# Antibody Fv variants against a MafI family immunity protein

The target is a MafI family immunity protein from Thermomonosporaceae.

Target sequence: MNLFRTHEDYIELRRWESRLAALLESLADRLDIAEREDAAEYLAHGESGLLIEFVADWIGEDERPITDEERAVLLALAGELDEQVRDRVARSLSPPGGAGGL

Starting Fv, with heavy and light chains each numbered sequentially: VH: QVQLQQSGPRLVRPSQTLSLTCAISGDSVTKYFVAWSWIRQSPSRGLEWLGRTSYRSRWYDDYAVSVKSRITVNPDTSRNQFTLQLNSVTPEDTALYYCARQSFERKESYHAFAYWGQGTLVTVSS VL: QSALTQPASVSGSPGQSITISCTGTSSVNIEDRGVSWYQQHPDKAPKVLLYEDSTRASGVSSRFSGSKSGNTASLTISGLQAEDQADYHCSSYPNPFSQVFGGGTKLTVL

This is the structural model for those sequences.
Amino acid sequence: MNLFRTHEDYIELRRWESRLAALLESLADRLDIAEREDAAEYLAHGESGLLIEFVADWIGEDERPITDEERAVLLALAGELDEQVRDRVARSLSPPGGAGGL
Amino acid sequence: QVQLQQSGPRLVRPSQTLSLTCAISGDSVTKYFVAWSWIRQSPSRGLEWLGRTSYRSRWYDDYAVSVKSRITVNPDTSRNQFTLQLNSVTPEDTALYYCARQSFERKESYHAFAYWGQGTLVTVSS
Amino acid sequence: QSALTQPASVSGSPGQSITISCTGTSSVNIEDRGVSWYQQHPDKAPKVLLYEDSTRASGVSSRFSGSKSGNTASLTISGLQAEDQADYHCSSYPNPFSQVFGGGTKLTVL
């Protein structure tokens, strides 16, 4: 299976990854040193889709502060991959006291 | 309760392939935020992590550099198990082999192995 | 040859405290990465005691505690008991794609 079928697909992926990198810069003070290092490794190895779910889990598990804008970008990036990824990210970002705190 | 049950041969000849199976109960091999690992132990090397497979929309495999050219970890969703294949074995591959579940959830044994199989002693000799 | 360095053996008497060290090598820095600790009795699989340097796993006695300073993690067992006689292993991850173990420490309770 070829990840890139056209030049347009490649450009779209690079734009998506650039938006993820910008989001990570915005979230940097909410991630610990190991998480920031791991994120850089995931990006360098082309594992950006896996990284977005880890970021949601890191933020949501400890109920770390996240702005409405940061939340919206994270959900949008996830949804552009797959609706199921978006749903998992939304659940990870839900407060533990809520019904979706699984 | 999560339980890991190992099976496979105890004797393997040099140059052959070592194959072991780890059956999972109380959990799914496709569970998110975990990885399914193989770890071996010998008197001379202690515990040695070999590799793992994990599922997040697709399968991700990670292998230790020392065995990367010879190892495959295969999930089997229909049987809810995962296997180790180690090719071209030598007597140095004689060890007690464990399967284990590793967590990537921050509040559940982060990066640690909380569930282990019972172990399978594999001897590589002629 | 282990990625993490542990003393080969330690010993103590019942009621005493003992400490087992785990030090990163030149290729494995554990200062900013969590260390986990495992207890292993003869013919048994390892059992997780601590993760993230000092967090006790569910059901683990408060006699087991952990700390880390620089590139050295420590497991301390207080009020030493006969059943603490076992092998102890540390583990950490040099990057998100791998895991490494220390060489192990045999604890003898005299």
């Amino acid at each position: 299976m070829n990840l890139f079928r056209t030049h347009e697909d490649y450009i779209e992926l690079r734009r998506w990854e650039s938006r993820l990198a910008a989001l990570l810069e915005s979230l940097a003070d909410r991630l610990d040193i190991a998480e920031r290092e791991d994120a850089a490794e995931y990006l360098a190895h082309g594992e950006s889709g896996l990284l977005i779910e880890f970021v949601a889990d890191w933020i949501g598990e400890d109920e770390r502060p996240i702005t409405d804008e940061e939340r919206a970008v994270l959900l949008a990036l996830a949804g552009e991959l797959d609706e199921q990824v978006r749903d998992r990210v939304a659940r990870s970002l839900s407060p533990p006291g809520g019904a979706g705190g699984l | 309760q999560v339980q890991l049950q190992q099976s496979g041969p105890r004797l393997v000849r040099p140059s052959q392939t070592l194959s072991l199976t780890c059956a999972i109960s109380g959990d799914s091999v496709t569970k998110y935020f975990v990885a399914w690992s193989w770890i071996r132990q010998s008197p001379s090397r202690g515990l040695e992590w070999l590799g793992r497979t994990s599922y997040r929309s697709r399968w991700y495999d990670d292998y230790a550099v020392s065995v990367k050219s010879r190892i495959t970890v295969n999930p089997d969703t229909s049987r809810n198990q995962f296997t180790l294949q180690l090719n071209s074995v030598t007597p140095e591959d004689t060890a007690l082999y464990y399967c284990a579940r590793q967590s990537f959830e921050r509040k559940e044994s982060y990066h640690a192995f909380a569930y282990w199989g019972q172990g399978t002693l594999v001897t590589v000799s002629s | 040859q282990s990625a993490l360095t542990q003393p080969a053996s330690v010993s103590g008497s019942p009621g005493q405290s003992i400490t087992i060290s785990c030090t990163g090598t030149s290729s494995v820095n554990i200062e900013d990465r969590g260390v986990s600790w495992y207890q292993q009795h003869p013919d048994k699989a390892p059992k997780v005691l601590l993760y993230e340097d000092s967090t006790r796993a569910s059901g683990v006695s408060s006699r087991f505690s952990g700390s880390k300073s620089g590139n050295t993690a420590s497991l301390t067992i207080s009020g030493l008991q006969a059943e603490d006689q076992a092998d102890y292993h540390c583990s950490s991850y040099p990057n998100p794609f791998s895991q490494v173990f220390g060489g192990g420490t045999k604890l003898t309770v005299l």

All structures and outcomes described here are computed predictions, and none is a laboratory measurement.

## Trial 1: heavy Tyr32 to Phe and Arg56 to Lys

The first trial puts phenylalanine in place of heavy Tyr32, which hydrogen-bonds to and rests against target Arg88, and lysine in place of heavy Arg56, which lies across target Leu50, Glu53 and Phe54. The pair is predicted to weaken binding, so the starting design stays. The variant has no reliably modelled position on the target, and neither substitution can be blamed individually.

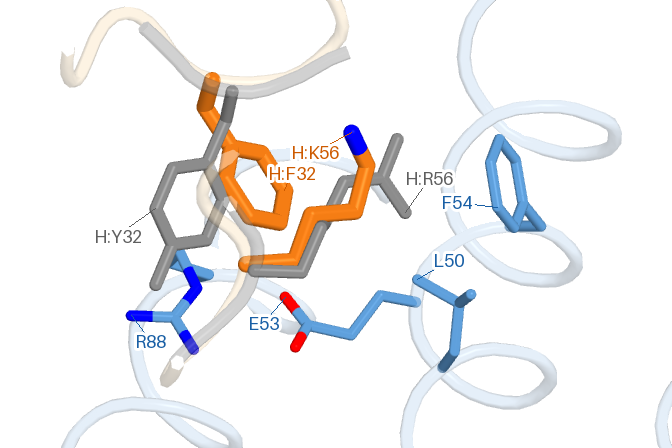
Lysine in place of heavy Arg56 and phenylalanine in place of heavy Tyr32 (old side chains gray, new ones orange), with target Leu50, Glu53, Phe54 and Arg88 (blue). These views use one predicted model apiece and draw its polar contacts as dashes; a bond that most other predictions lack is treated as absent in the text.

## Trial 2: light Asp32 to Val

Valine goes in place of light Asp32, which touches target Ile33 and brings its negative charge near target Glu37. The substitution is expected to enhance affinity and is carried forward. Valine keeps the Ile33 contact, probably suiting that nonpolar neighbor better while removing the repulsion between carboxylates.

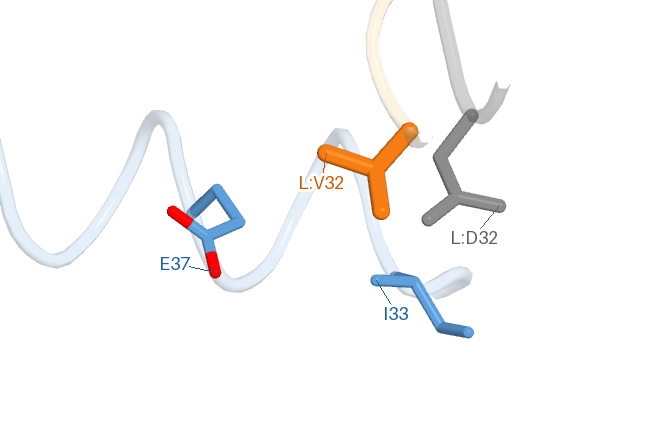
Valine in place of light Asp32, with target Ile33 and Glu37.

## Trial 3: heavy Lys31 to Leu

This trial has leucine in place of heavy Lys31, which makes no consistent target contact. Predicted binding is essentially unchanged, and lysine stays. Leucine also fails to engage the target, which may explain why charge matters little here.

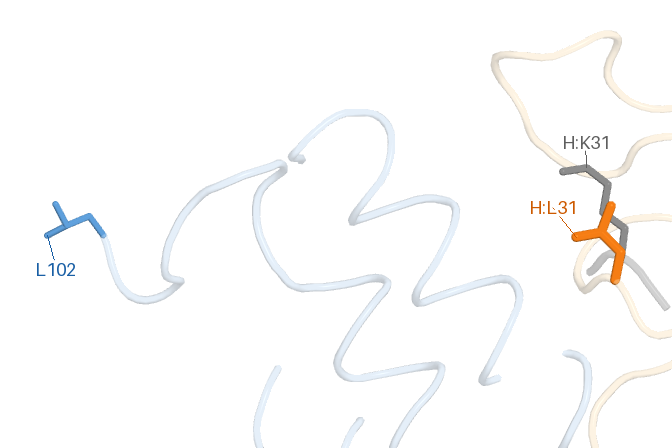
Leucine in place of heavy Lys31, with target Leu102.

## Trial 4: heavy Tyr60 to Phe

Heavy Tyr60 rests against target Glu47 and Leu50. Phenylalanine in its place leaves expected affinity about the same and is not adopted. The ring keeps those contacts, and heavy Phe33 now also meets target Glu53 and Phe54. The hydroxyl appears dispensable in this design.

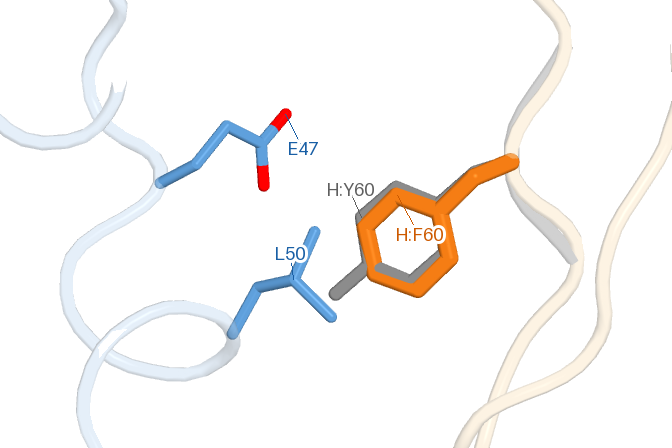
Phenylalanine in place of heavy Tyr60, with target Glu47 and Leu50.

## Trial 5: heavy Tyr110 to Lys

Lysine goes in place of heavy Tyr110, a CDR-H3 residue hydrogen-bonded to target Trp58. No clear change in binding is predicted, so tyrosine remains. Lysine forms a salt bridge with target Glu35, and heavy Arg106 gains one with target Asp62. However, Arg106 leaves Trp58, and heavy Lys107 loses its hydrogen bond to the backbone of target Glu61. The gains and losses may cancel.

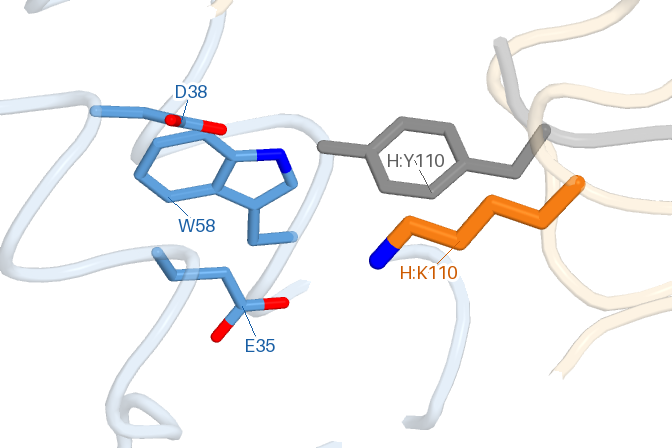
Lysine in place of heavy Tyr110, with target Glu35, Asp38 and Trp58.

## Trial 6: heavy Tyr60 to Arg and Arg106 to Lys, light Arg33 to Leu

This trial combines arginine in place of heavy Tyr60, lysine in place of heavy Arg106 and leucine in place of light Arg33. Tyr60 touches target Glu47 and Leu50, and Arg33 pairs with target Asp38. Arg106 forms salt bridges with target Asp32 and Glu35 and contacts target Trp58 and Glu61.

The combination is expected to reduce affinity sharply and is dropped. Its binding geometry is uncertain. Disturbing arginines that face acidic residues is a plausible cause, but the individual effects cannot be separated.

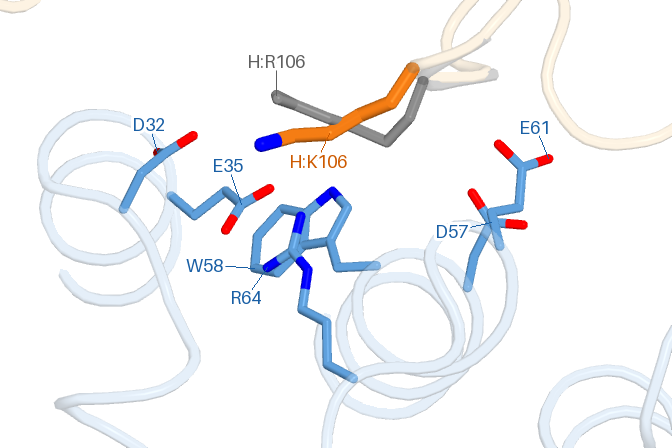
Lysine in place of heavy Arg106, overlaid on the earlier design's pose, with target Asp32, Glu35, Trp58 and Glu61.

## Trial 7: heavy Tyr60 to Phe and Lys107 to Arg

Phenylalanine in place of heavy Tyr60, beside target Glu47 and Leu50, now accompanies arginine in place of heavy Lys107, which touches and hydrogen-bonds to target Glu61. Predicted affinity holds roughly steady, and neither is kept. Phe60 retains the ring's contacts. Arg107 no longer bonds to the backbone of Glu61, but its own backbone still bonds to that residue, an interaction that probably tolerates either side chain.

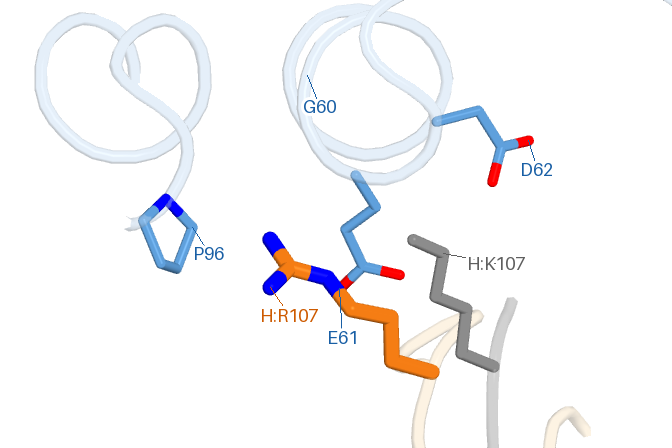
Arginine in place of heavy Lys107, with target Gly60, Glu61 and Asp62.

## Trial 8: heavy Glu105 to Gly and Tyr110 to Arg

Glycine goes in place of heavy Glu105, which sits near the similarly charged target Glu61, and arginine in place of heavy Tyr110, the partner of target Trp58. Together they are predicted to strengthen binding, and the variant becomes the best design so far.

Gly105 only grazes Glu61, while Arg110 forms salt bridges with target Asp32 and Glu35 despite approaching target Arg64. Heavy Arg56 and Arg106 gain salt bridges with target Asp57 and Asp62, respectively, and light Tyr93 hydrogen-bonds to target Asp38, although some CDR-H2 contacts lapse. Removing an acid and adding a base likely suits this acidic surface, but the trial does not apportion the benefit.

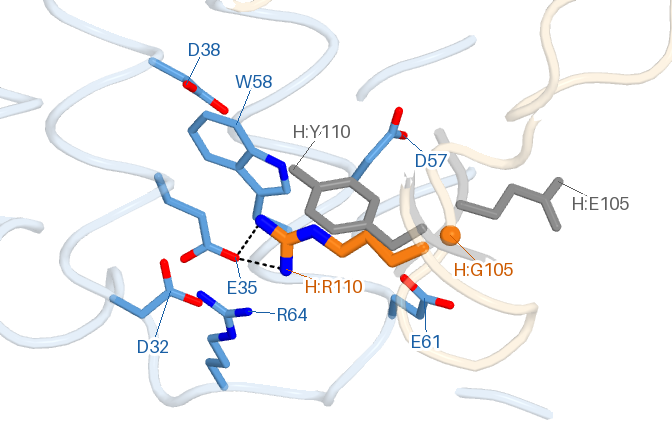
Arginine in place of heavy Tyr110 and glycine in place of heavy Glu105, with target Asp32, Glu35, Trp58, Glu61 and Arg64.

## Trial 9: heavy Arg110 to Ile

Isoleucine is tried in place of heavy Arg110, which pairs with target Asp32 and Glu35. It is expected to reduce affinity, so arginine stays. Isoleucine makes no lasting contact, and the links from heavy Arg56 to target Asp57 and from light Tyr93 to target Asp38 disappear. Some CDR-H2 contacts return, apparently too little to offset the lost charge pairing.

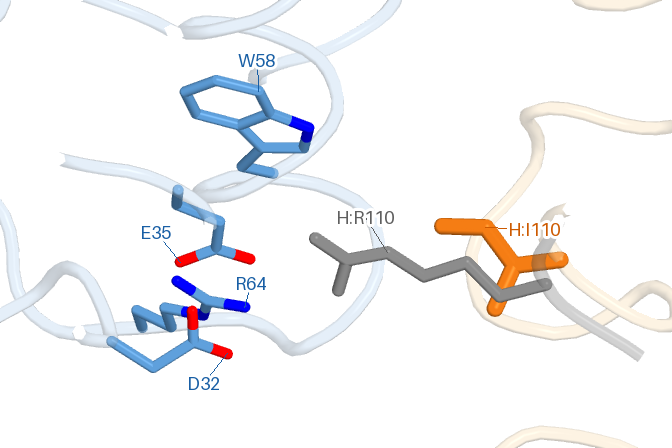
Isoleucine in place of heavy Arg110, with target Asp32, Glu35, Trp58 and Arg64.

## Trial 10: light Pro96 to Phe

Light Pro96, in CDR-L3, sits against target Asp38, Glu41 and Tyr42. Phenylalanine in its place is predicted to weaken binding greatly and is rejected. No dependable model of the complex results, so any explanation is tentative: the large ring may crowd the target helix, or the loop may need proline's constrained backbone.

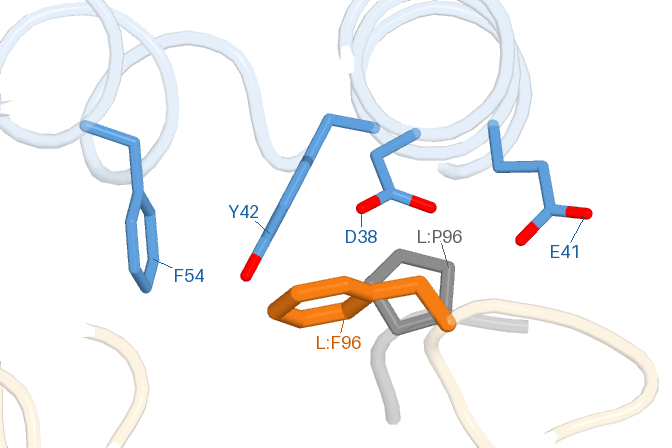
Phenylalanine in place of light Pro96, with target Asp38, Glu41, Tyr42 and Phe54.

## Trial 11: heavy Arg58 to Asn and Arg110 to Leu

This variant has asparagine in place of heavy Arg58, which pairs with target Glu47, and leucine in place of heavy Arg110, which pairs with target Asp32 and Glu35. The substitutions are expected to reduce affinity and are set aside. Neither new residue holds a contact, and light Tyr93 leaves target Asp38. The missing salt bridges are the likely cost, though each position's share is unknown.

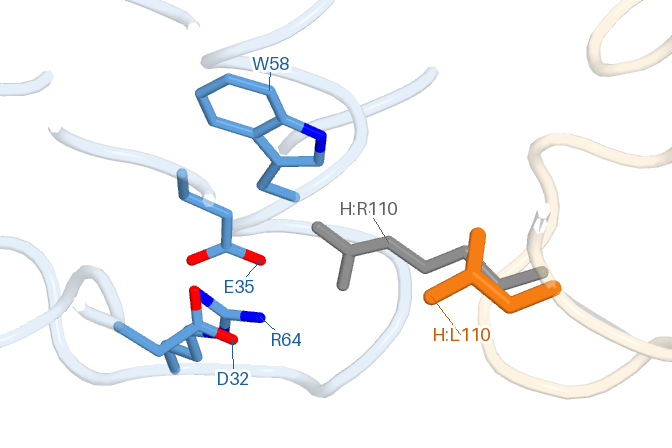
Leucine in place of heavy Arg110, with target Asp32, Glu35, Trp58 and Arg64.

## Trial 12: heavy Arg110 to Gln

Glutamine goes in place of heavy Arg110, opposite target Asp32 and Glu35. The change is predicted to weaken binding, and arginine is retained. Glutamine finds no stable partner, while light Tyr93 and Asn95 lose touch with target Asp38 and Glu41, respectively. Polarity without positive charge seems insufficient to engage these acids.

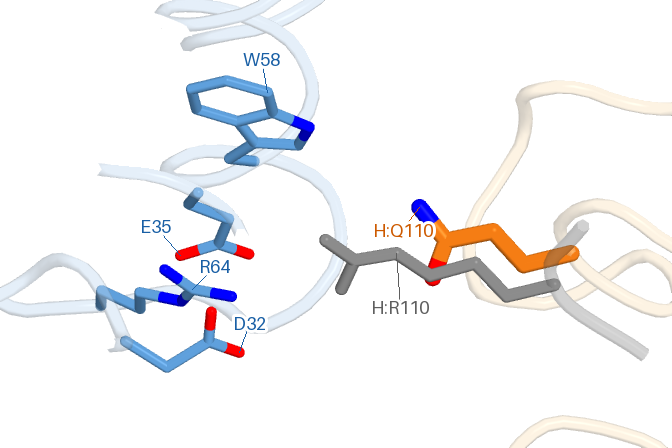
Glutamine in place of heavy Arg110, with target Asp32, Glu35, Trp58 and Arg64.

## Trial 13: light Val32 to Tyr

In the best design so far, light Val32 touches target Ile33 and Glu37. Tyrosine in its place is expected to reduce affinity and is not kept. It contacts only Ile33. Light Arg33 gains a salt bridge with Glu37, but heavy Arg110 loses target Asp32 and light Tyr93 loses target Asp38. The bulkier side chain may displace neighboring interactions.

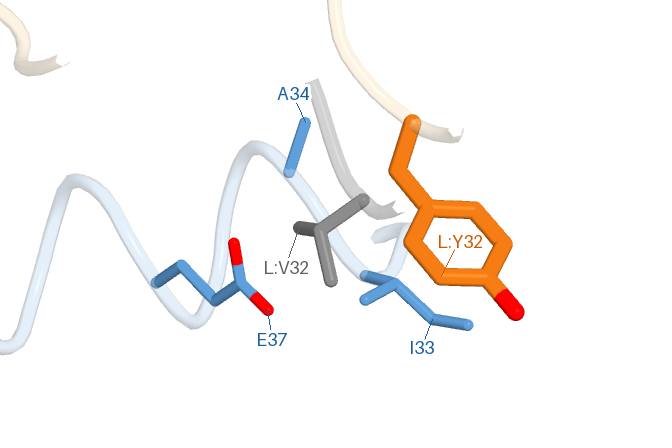
Tyrosine in place of light Val32, with target Ile33, Ala34 and Glu37.

## Trial 14: light Phe97 to Gly

Glycine goes in place of light Phe97, whose ring lies against target Glu41, Tyr42, His45 and Glu47. This is predicted to weaken binding, so phenylalanine stays. Glycine maintains none of those contacts. Heavy Arg58 and Phe104 also lose target Glu47 and Phe54, while CDR-H1 picks up contacts elsewhere, suggesting that the ring helps orient the whole Fv.

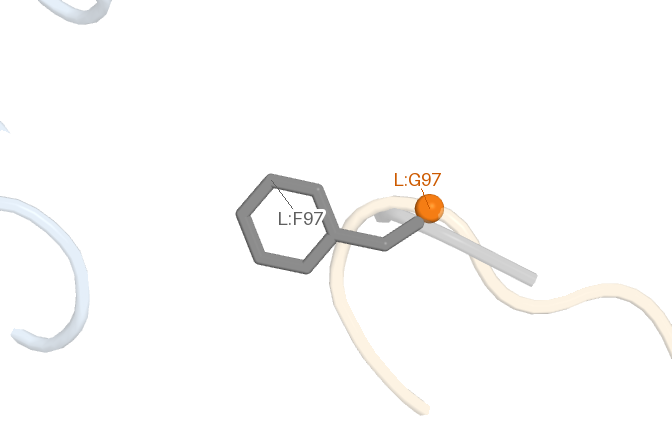
Glycine in place of light Phe97, with the old binder overlaid on the new pose and no target residue near enough to draw.

## Trial 15: heavy Tyr32 to Leu, Phe33 to Met and Arg56 to Lys

The heavy chain receives leucine in place of Tyr32, methionine in place of Phe33 and lysine in place of Arg56. Beforehand, Tyr32 hydrogen-bonds to target Glu53 and touches target Arg88, Phe33 touches target Asp57, and Arg56 pairs with Asp57 while resting on target Phe54. The set is expected to enhance affinity, and all three are carried forward.

Leu32 and Met33 keep the Arg88 and Asp57 contacts. Lys56 preserves the salt bridge and lies across target Leu50, Glu53 and Phe54, though close to the positive Arg88. Heavy Ser57 meets Arg88 and heavy Tyr60 hydrogen-bonds to Glu53, while heavy Arg58 loses target Glu47. A closer CDR-H2 fit may explain the gain. Lys56 is also part of the unfavorable pair in trial 1, so context seems to matter, and no single substitution can be credited.

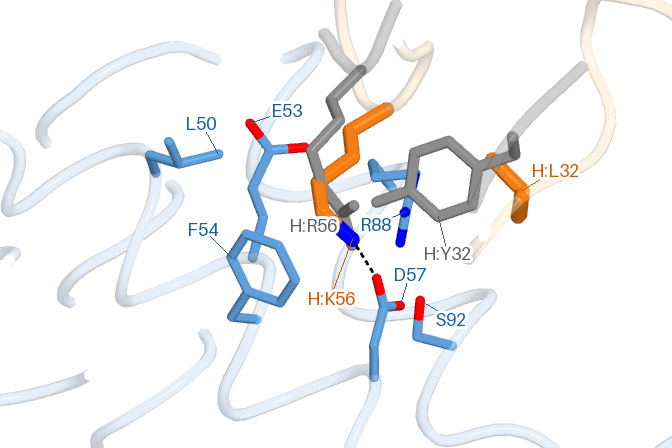
Lysine in place of heavy Arg56 and leucine in place of heavy Tyr32, with target Leu50, Glu53, Phe54, Asp57 and Arg88.

## Trial 16: heavy Gly105 to His and Arg110 to Phe, light Asn95 to Lys

This trial puts histidine in place of heavy Gly105, phenylalanine in place of heavy Arg110 and lysine in place of light Asn95. Gly105 skims target Glu61, Arg110 pairs with target Asp32 and Glu35, and Asn95 touches target Glu41. The combination is predicted to weaken binding substantially and is discarded.

His105 hydrogen-bonds to Glu61 and Lys95 forms a salt bridge with Glu41, but Phe110 is disengaged and heavy Lys107 loses its hold on Glu61. These CDR-H3 losses probably outweigh the new interactions, although the substitutions are not separated.

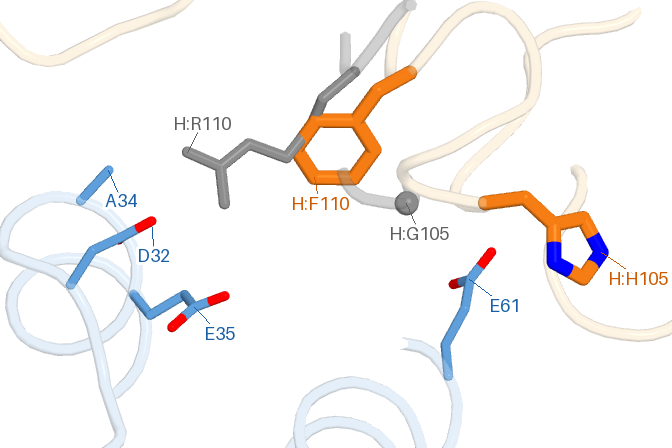
Phenylalanine in place of heavy Arg110 and histidine in place of heavy Gly105, with target Asp32, Ala34, Glu35 and Glu61.

## Trial 17: heavy Lys56 to Asn, light Arg33 to Asn

Asparagine goes in place of both heavy Lys56 and light Arg33, the salt-bridge partners of target Asp57 and Asp38, respectively. The pair is expected to reduce affinity severely, and neither is adopted. The variant cannot be placed on the target with confidence. Loss of charge complementarity is a reasonable inference, without modelled contacts to confirm it.

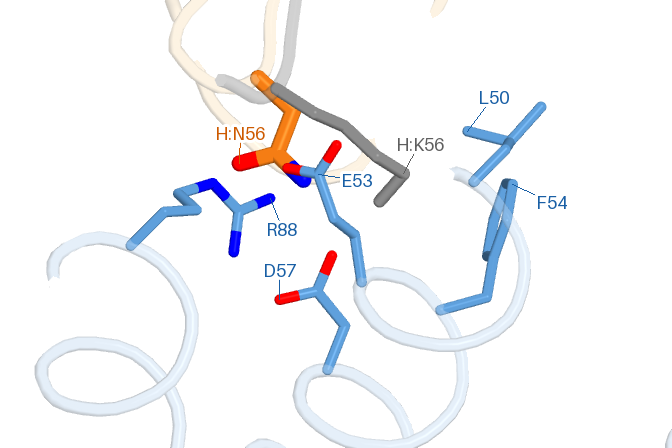
Asparagine in place of heavy Lys56, overlaid on the earlier design's pose, with target Leu50, Glu53, Phe54, Asp57 and Arg88.

## Trial 18: heavy Leu32 to Tyr

Tyrosine, the starting residue, goes in place of heavy Leu32, which rests against target Arg88. The substitution is predicted to strengthen binding and is kept. Tyrosine contacts the same residue, and heavy Met33 additionally reaches target Glu61. A flat ring may suit arginine's planar guanidinium group better than leucine does, though the contacts alone do not establish this.

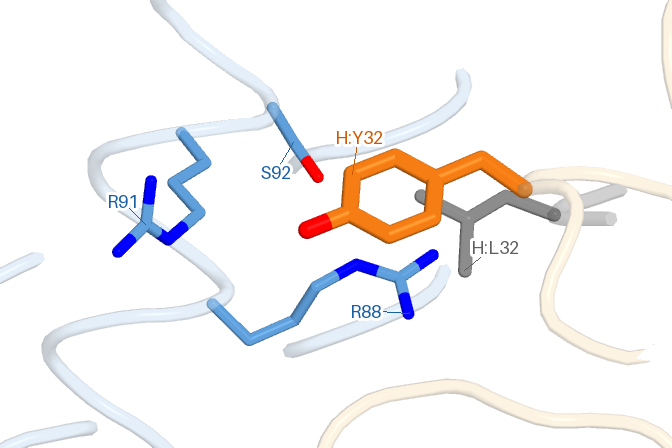
Tyrosine in place of heavy Leu32, with target Arg88, Arg91 and Ser92.

## The resulting design and the target's preferences

The trial 18 variant ranks best overall, with a confidently modelled interface and much stronger predicted binding than the starting Fv. It differs from the start by heavy Met33, Lys56, Gly105 and Arg110 and light Val32.

Final sequence: VH: QVQLQQSGPRLVRPSQTLSLTCAISGDSVTKYMVAWSWIRQSPSRGLEWLGRTSYKSRWYDDYAVSVKSRITVNPDTSRNQFTLQLNSVTPEDTALYYCARQSFGRKESRHAFAYWGQGTLVTVSS VL: QSALTQPASVSGSPGQSITISCTGTSSVNIEVRGVSWYQQHPDKAPKVLLYEDSTRASGVSSRFSGSKSGNTASLTISGLQAEDQADYHCSSYPNPFSQVFGGGTKLTVL

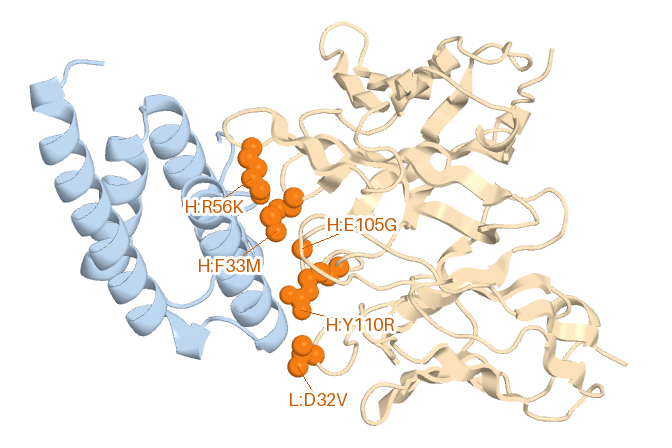
The final complex, with the target pale blue, the binder pale orange and side chains that differ from the start as orange spheres.

The predictions favor positive side chains aimed at the target's acidic residues. The clearest case is heavy Arg110 opposite target Asp32 and Glu35, where isoleucine and glutamine both fall short. Charge alone may not suffice, since lysine only matches tyrosine there in an earlier design. Heavy Arg106, heavy Lys56 and light Arg33 supply further salt bridges, though they are varied only in combinations.

Around these charges, the predictions favor a compact nonpolar residue at light position 32 beside target Ile33, light Pro96 and Phe97 against the helix bearing target Glu41 and Tyr42, and heavy Tyr32 against target Arg88. Glycine at heavy position 105 and methionine at heavy position 33 are supported only as parts of combinations. In the earlier design tested, heavy position 31 tolerates leucine, position 60 phenylalanine and position 107 arginine.

The predictions argue against placing acids beside target Glu37 or, less certainly, Glu61, putting large aromatic rings at light positions 32 or 96, removing the ring of light Phe97, and trading away the salt bridges of heavy Arg110 for contacts elsewhere.